Reviewing a nanobody against the Cunninghamellaceae cytochrome c oxidase copper chaperone

The surface covered by this binder is a mixed one: greasy side chains from the target's helices sit beside acidic and polar ones, and loop residues form the rim. The target is the cytochrome c oxidase copper chaperone from Cunninghamellaceae, a small protein that helps deliver copper to cytochrome c oxidase, and the sequence used may be one domain of it. The binder is a nanobody, a single antibody domain with three variable loops, CDR1 to CDR3. All structures and binding effects described here were computed by models; none was measured in an experiment.

Target sequence: MTDSVKTTSTHSGELPIGKDGKPLKPCCACPETKKVRDQCIFDKGEEHCQGLIDAHLKCMRDLGFKI
Starting nanobody: QVQLVESGGGLVQAGDSLRLSCAASGRTFRVKSMAWFRQAPGKEREFVAAITLSDGSTYYADSVRGRFTISKDNAKNTVNLRMNSLKSEDTAIYYCAASWVARLEYLVLDTFIDYWGQGTQVTVSS

Structure prediction before any mutation:
Amino acid sequence: MTDSVKTTSTHSGELPIGKDGKPLKPCCACPETKKVRDQCIFDKGEEHCQGLIDAHLKCMRDLGFKI
Amino acid sequence: QVQLVESGGGLVQAGDSLRLSCAASGRTFRVKSMAWFRQAPGKEREFVAAITLSDGSTYYADSVRGRFTISKDNAKNTVNLRMNSLKSEDTAIYYCAASWVARLEYLVLDTFIDYWGQGTQVTVSS
């Protein structure tokens, strides 16, 4: 279960709050899916990496990011 | 491998206009989009505007829609942000950003940003 403290807002300046009470940073969240996505996009281009992009987006959404 | 250099920041009065520029250099072959973010003192960095480099499609944060215009200059490998009707709330460090992806809705959070500039200060006095 994600610990999102935001109920309705999808504003770009609003970040989900982690268990320590601090905002999660999008640059740094979900590092494993980000790493494999980045490698794929660099090697093959965005159009060949949708599965890995979707996996990273799912991880981010599970943490409460509004993507 | 990619350097982004912002210019055009400064001190202006409310109601004024200002034009920021960002020059990209280095190994830019993978860069598909560019964007502007801003960070006000004590706040998180927030998305402002983005543009695809291929066809010039644009995407804006609601807070700046209608006042700011992002554009590109293919001959100079630059992206510009024209800011009209500036308000004190627009005071921030403005960062140029570049991404390997072309889908601009992804850039709203910076998990798709691959390169950052060092920022240029914009200060709007009343």

Residues are numbered sequentially along each chain, not by an antibody scheme. On the target, the helical part of the site includes Arg37, Asp38, Ile41, Phe42, Gln50, Ile53, His56, Leu57 and Met60, while Val5, Pro26, Cys27, Glu46 and Ile67 lie in loops. Most of the binder's contacts came from CDR3. Its Trp100 and Val101 lay over the target's Ile41 region, Tyr106 and Phe112 reached Ile53, and Leu109, Asp110 and Thr111 sat near Pro26 and Cys27. Arg30 of CDR1 added a side-chain hydrogen bond to the backbone of the target's Phe42. Each edit below was made on the best design so far, called the current lead.

The first step was Asp110Glu, in CDR3. Predicted binding was stronger, and the edit was carried forward. Asp110 had made a side-chain hydrogen bond to the backbone of the target's Cys27 and rested against that residue. Glu110 lay against Pro26 instead, and the neighboring Thr111 lost its side-chain hydrogen bond to the Pro26 backbone. Glutamate keeps the negative charge on a longer side chain, which may suit this loop, but with two hydrogen bonds gone the contacts do not really explain the gain.

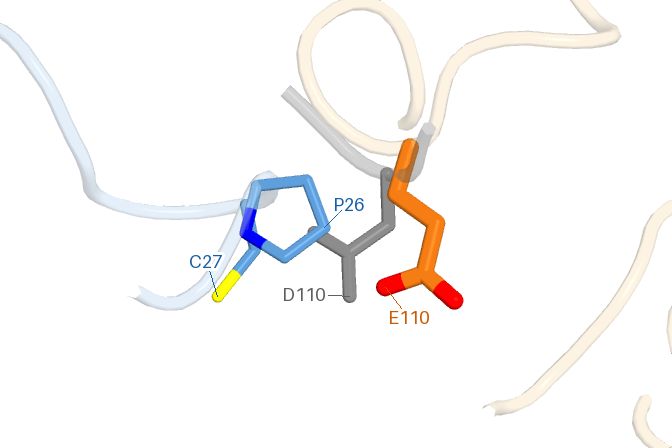
Close-up of Asp110Glu beside Pro26 and Cys27 of the target, with the old side chain in gray, the new one in orange and target residues in blue. These views use one predicted model apiece and draw its polar contacts as dashes; the text counts only contacts that most of the models share.

Next came Glu105Arg, also in CDR3. It gave stronger predicted binding and joined the current lead. Neither the old glutamate nor the new arginine held a lasting contact with the target, so no particular interaction accounts for the result. What certainly changed was the charge, from negative to positive, and a longer-range effect of that swap is a possible reason.

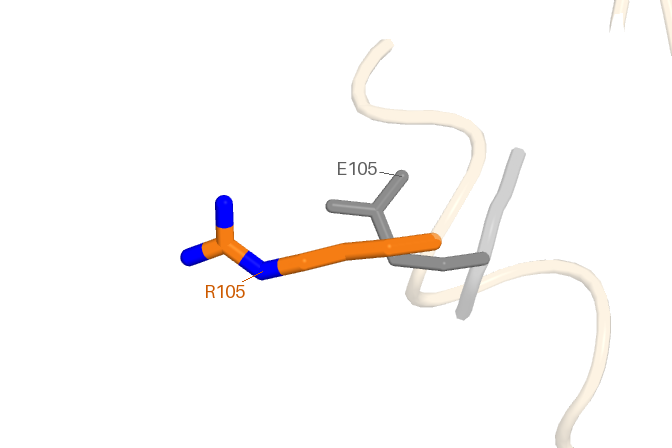
Close-up of Glu105Arg, with no target residue near enough to be drawn.

Ala102Val enlarged a small CDR3 side chain. Predicted binding was essentially unchanged, and the current lead kept its alanine. The alanine's role was a hydrogen bond from its backbone to the target's Glu46, and valine made the same bond. Since that bond does not come from the side chain, a modest increase in nonpolar bulk probably had little to act on.

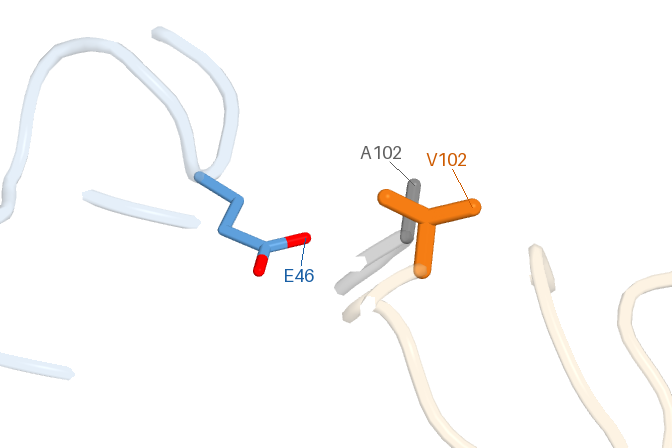
Close-up of Ala102Val, with Glu46 of the target drawn.

In Leu109Met, one nonpolar CDR3 side chain replaced another. Predicted binding held level, so leucine stayed. Leu109 rested against Ile67, near the target's C-terminal end; Met109 kept that contact and also touched Leu57. The extra contact brought no predicted benefit. Both side chains are greasy and similar in size, which fits a near-equal result.

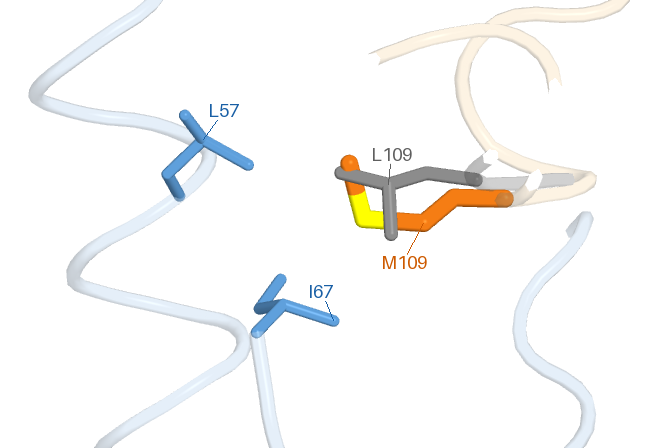
Close-up of Leu109Met, with Leu57 and Ile67 of the target drawn.

Asp114Gln removed an acidic side chain near the end of CDR3. Predicted binding was stronger, and glutamine entered the current lead. Asp114 had sat close to the target's Asp38, two negative charges facing each other. Gln114 is neutral and formed a hydrogen bond to Asp38. Relief of the repulsion, the new bond, or both could lie behind the gain. Elsewhere, Val101 lost its contact with Ile41, so not every change in the interface was favorable.

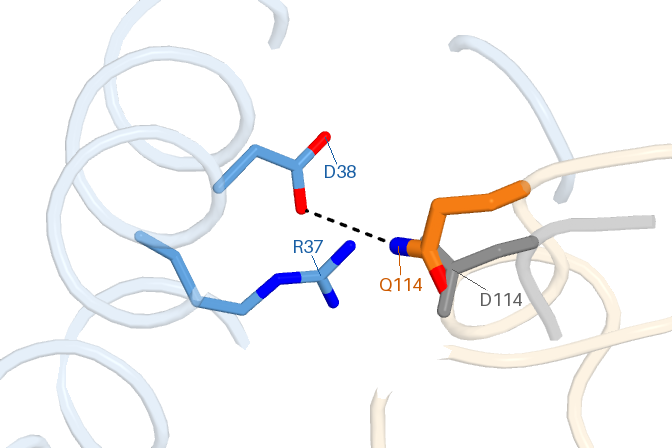
Close-up of Asp114Gln, with Arg37 and Asp38 of the target drawn.

Phe29Ser exchanged a large aromatic residue in CDR1 for a small polar one. There was no meaningful shift in predicted binding, and phenylalanine remained. Position 29 had no lasting contact with the target in either form. Even a drastic change of side chain can matter little to the modelled interface when it happens away from the target, although this says nothing about how well the loop itself would fold.

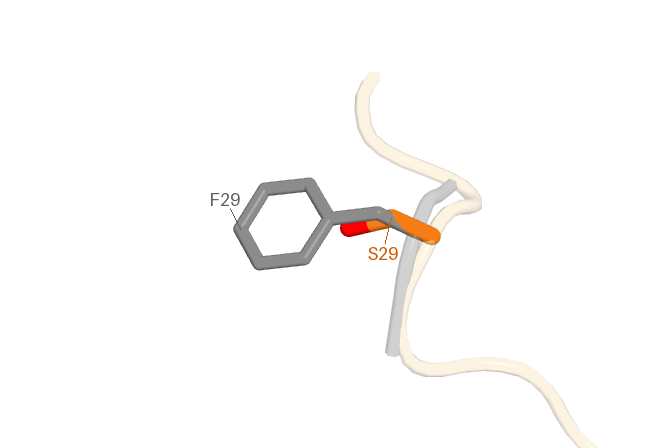
Close-up of Phe29Ser, with no target residue near enough to be drawn.

Trp100Asn put a small polar side chain where CDR3 had a large aromatic one. Predicted binding was weaker, and tryptophan was retained. Trp100 had been packed against the target's Asp38, Ile41 and Phe42. Asn100 made only glancing contact with Ile41, Phe42 and Glu46. Val101 regained contact with Ile41, but that did not make up the difference. The likely reason is the loss of broad aromatic surface over a largely nonpolar patch, which asparagine is too small and too polar to replace.

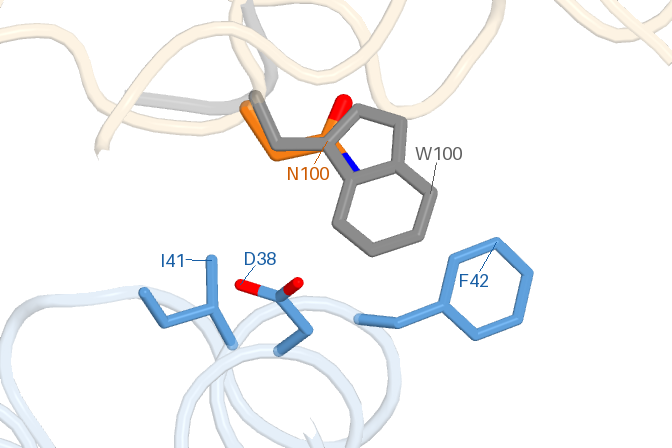
Close-up of Trp100Asn, with Asp38, Ile41 and Phe42 of the target drawn.

With Tyr106Ser, another CDR3 aromatic gave way to a small polar residue. This too left predicted binding weaker, and the tyrosine was kept. Tyr106 had done two jobs, hydrogen bonding to the target's Gln50 and packing against Ile53. Ser106 kept neither contact. The nanobody also settled somewhat differently on the target, and Arg103 lost its packing against Glu46. Serine still has a hydroxyl, but it lacks the ring and the reach of tyrosine, a plausible cause of the loss.

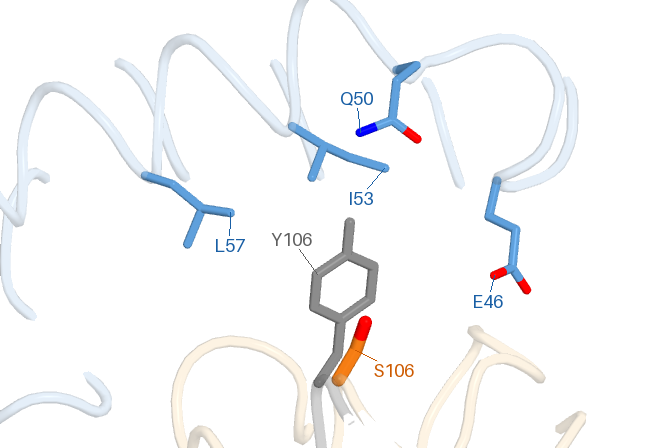
Close-up of Tyr106Ser, with Glu46, Gln50, Ile53 and Leu57 of the target drawn.

Ala102Val was then tried again, this time in a lead that carried Gln114. Predicted binding was once more about equal, and alanine stayed. As before, the residue's backbone hydrogen bond to the target's Glu46 was present with either side chain. The repeat suggests that the tolerance for valine here does not depend on whether position 114 is aspartate or glutamine.

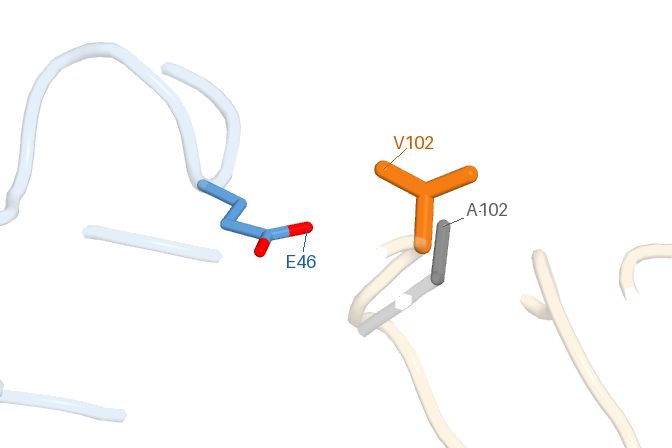
Close-up of Ala102Val in the later lead, with Glu46 of the target drawn.

Ile113Val shortened a nonpolar CDR3 side chain by one carbon. Predicted binding came out much the same, leaving isoleucine in place. Neither residue had a lasting contact with the target, even though both neighbors, Phe112 and Gln114, did. A small, conservative change at a position that does not touch the target would be expected to have little effect.

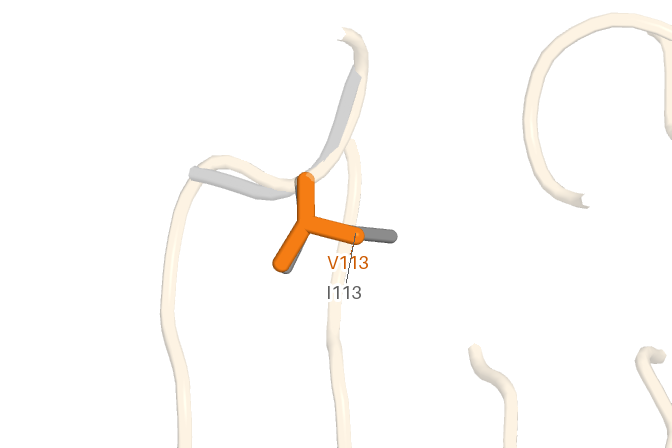
Close-up of Ile113Val, with no target residue near enough to be drawn.

Arg105Lys returned to the CDR3 position where arginine had replaced glutamate. The prediction was a near tie, and arginine was kept. In this lead Arg105 made only slight contact with the target's Val5, and Lys105 made no lasting contact at all. Both side chains are positively charged, so the result fits the idea that charge matters more here than a specific contact, without proving it.

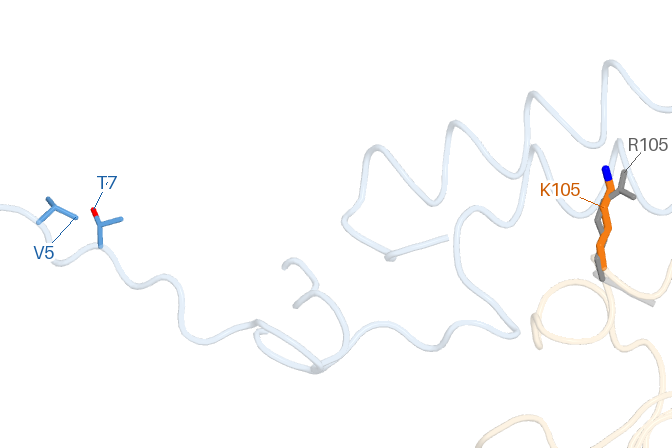
Close-up of Arg105Lys, with Val5 and Thr7 of the target drawn.

Ser54Glu introduced a negative charge into CDR2. Predicted binding was neither clearly stronger nor clearly weaker, so serine remained. Neither side chain had a lasting contact with the target. Val101, in CDR3, picked up contact with the target's Ile41, yet this did not lift the prediction. Position 54 appears to lie outside the working part of the interface, which would explain its indifference to the added charge.

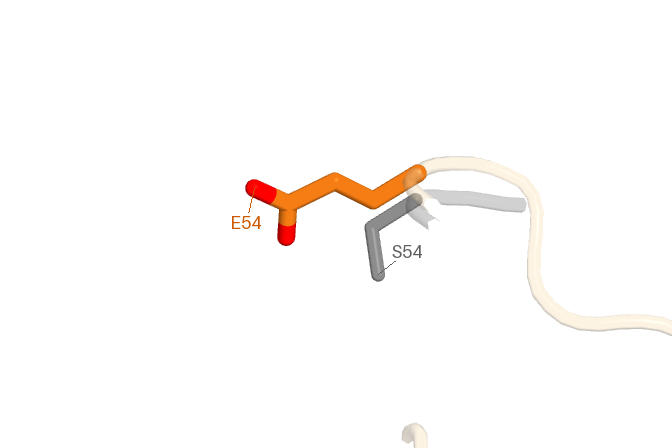
Close-up of Ser54Glu, with no target residue near enough to be drawn.

Thr58Trp placed a very large aromatic side chain in CDR2. Predicted binding was level with that of the current lead, which kept its threonine. Despite its size, Trp58 found no lasting contact, and Thr58 had none either. Aromatic bulk helps only where there is a surface to receive it, and here the model showed none being used.

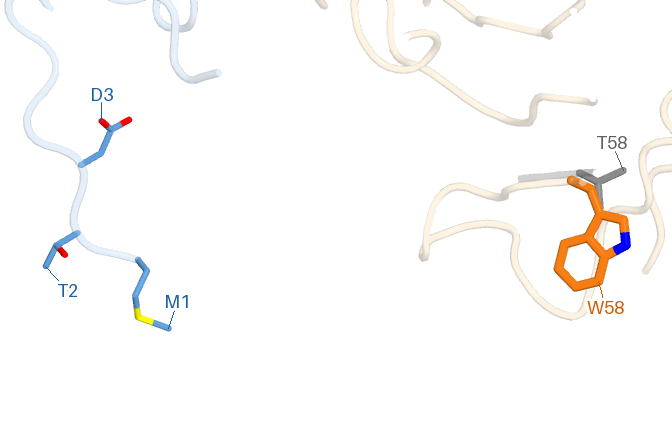
Close-up of Thr58Trp, with Met1, Thr2 and Asp3 of the target drawn.

Arg30Lys swapped one positively charged side chain for another in CDR1. Predicted binding was about as strong as before, and arginine stayed. Arg30 made a side-chain hydrogen bond to the backbone of the target's Phe42 and packed against that residue; Lys30 did both as well. The binder's placement moved somewhat, and Val101 gained contact with Ile41. The shared charge and length of the two side chains probably explain why the swap was tolerated.

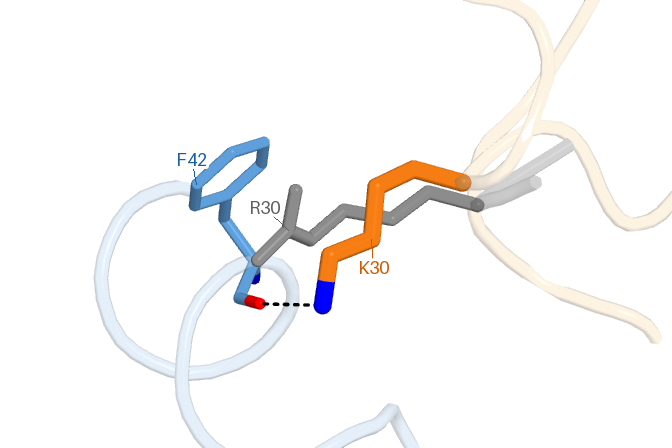
Close-up of Arg30Lys, with Phe42 of the target drawn.

Tyr59Phe removed a single hydroxyl group from a CDR2 aromatic. Predicted binding showed no real difference, and tyrosine was left in place. The residue had no lasting contact with the target before or after the edit. With no hydrogen bond from that hydroxyl to the target in the model, there was none to lose.

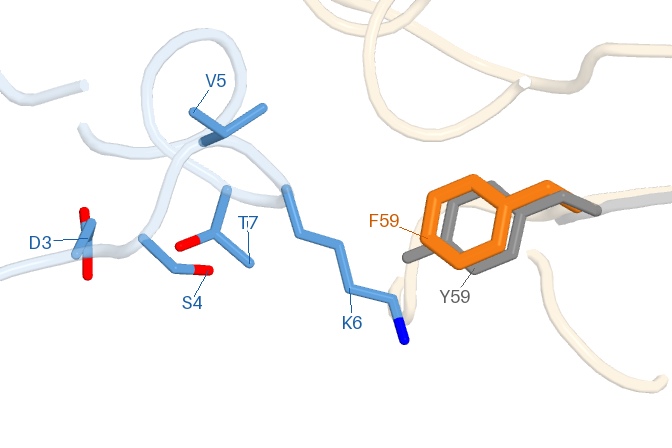
Close-up of Tyr59Phe, with Asp3, Ser4, Val5, Lys6 and Thr7 of the target drawn.

Ser33Ala made a similar kind of change in CDR1, trading a small polar side chain for a small nonpolar one. Predicted binding stayed on a par with the current lead, and serine was kept. Neither version touched the target in a lasting way, so the loss of polarity had no direct interaction to disturb.

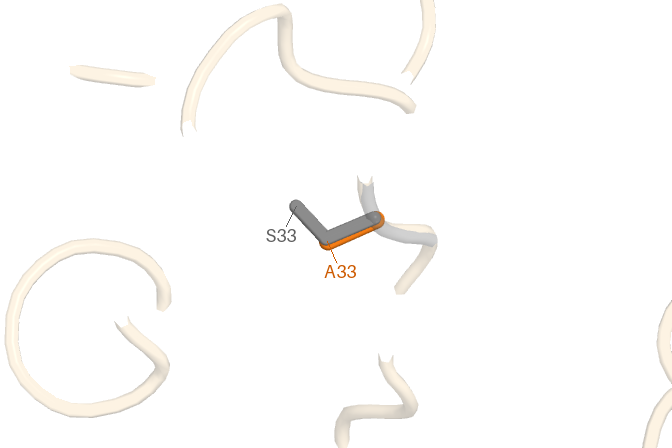
Close-up of Ser33Ala, with no target residue near enough to be drawn.

Leu109Ile came back to the CDR3 position where methionine had been tried. Again predicted binding was about the same, and leucine stayed. Ile109 kept the packing against the target's Ile67. The binder shifted in its seat, and new contacts appeared nearby: Glu110 against Pro26, and Thr111 with a backbone-to-backbone hydrogen bond to Pro26 and packing against His56. A longer contact list therefore did not mean stronger predicted binding. The shared nonpolar character of the two side chains may be what counts at this position.

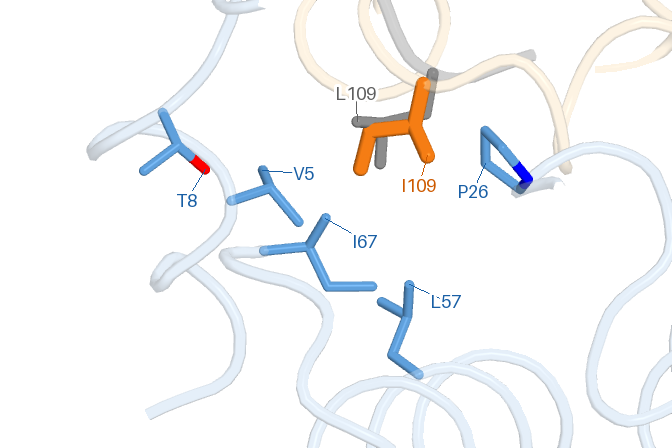
Close-up of Leu109Ile, with Val5, Thr8, Pro26, Leu57 and Ile67 of the target drawn.

Ser57Pro put a rigid residue into CDR2. Predicted binding barely differed, if at all, and serine remained. Neither residue held a lasting contact with the target. Proline restricts the backbone, but no effect of that on the interface was apparent.

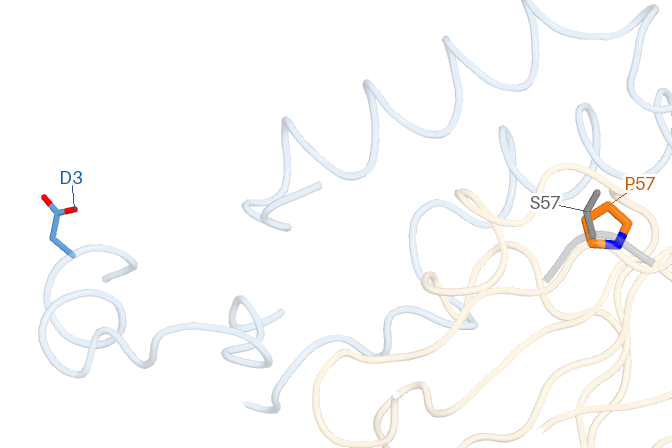
Close-up of Ser57Pro, with Asp3 of the target drawn.

Val101Thr replaced a nonpolar CDR3 side chain with a polar one of nearly the same size. Predicted binding was much weaker, and valine was kept. Val101 had packed against the target's Glu46, whereas Thr101 hydrogen bonded to it. The whole binder was repositioned: Arg30 gained side-chain hydrogen bonds to the backbones of Ile41 and Asp43, and Lys32 formed a salt bridge with Glu47, while Tyr106 lost its hydrogen bond to Gln50. The added polarity may suit this spot poorly, but the contacts gained and lost do not explain so large a drop.

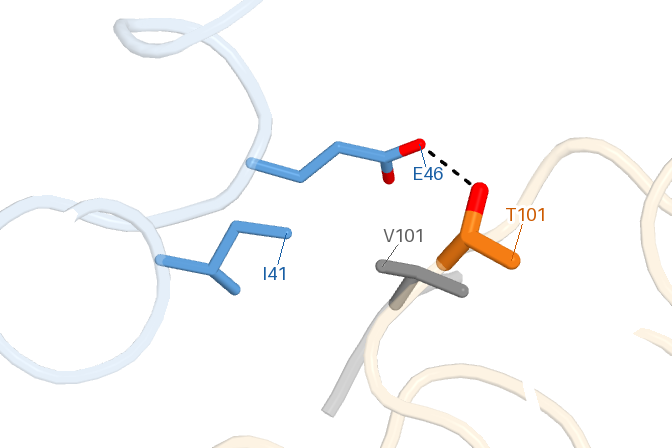
Close-up of Val101Thr, with Ile41 and Glu46 of the target drawn.

The best design overall was therefore the lead that entered this last step, carrying Asp110Glu + Glu105Arg + Asp114Gln. Its predicted binding was far stronger than that of the starting nanobody. In its final model, Arg103 formed a salt bridge with the target's Glu46 and a hydrogen bond to Gln50, Glu110 rested against Cys27, and Gln114 kept its hydrogen bond to Asp38.

Final nanobody: QVQLVESGGGLVQAGDSLRLSCAASGRTFRVKSMAWFRQAPGKEREFVAAITLSDGSTYYADSVRGRFTISKDNAKNTVNLRMNSLKSEDTAIYYCAASWVARLRYLVLETFIQYWGQGTQVTVSS

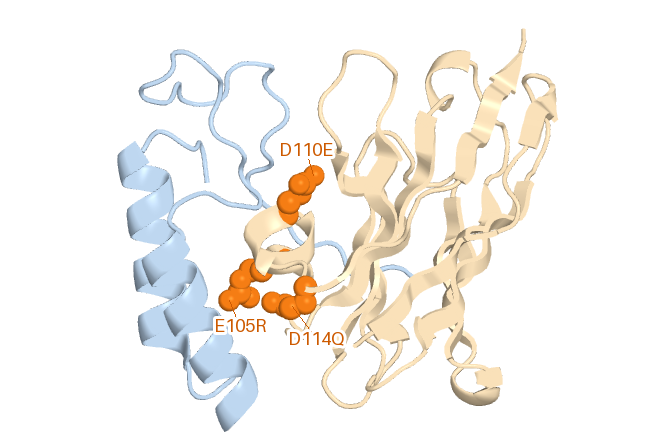
The whole final complex, with the target in pale blue, the binder in pale orange and the side chains that differ from the start shown as orange spheres.

What this target wants from a binder, as far as these predictions go, is a CDR3 that matches a mixed surface point by point. Over Asp38, Ile41 and Phe42, they favor a large aromatic such as Trp100; small, polar asparagine was a poor substitute. Near Gln50 and Ile53, they favor tyrosine at position 106, which combines a ring with a hydrogen-bonding group, over serine. At position 101, beside Glu46, they favor nonpolar valine strongly over threonine, although the binder's shift leaves the cause unsettled.

Charge deserves equal care. Opposite Asp38, the predictions favor neutral glutamine at 114 over an acid, so a negative charge facing that residue is best avoided. At 105 they favor a positive side chain, arginine or lysine, over glutamate, though no clear contact shows why. At 110 they favor glutamate over the shorter aspartate, again without a full explanation.

Some positions leave room for choice. Leucine, methionine and isoleucine were near equals at 109, against Ile67, so a medium-sized nonpolar side chain seems to be enough. Arginine and lysine both served at 30, and alanine and valine both served at 102, where the backbone makes the bond to Glu46. The edits tried at 29, 33, 54, 57, 58, 59 and 113, none of which touched the target lastingly, changed little, so those positions look like weak places to seek affinity by single edits. Phe112 and Thr111 also make several contacts in the final model, but neither was varied, and their importance remains an open question.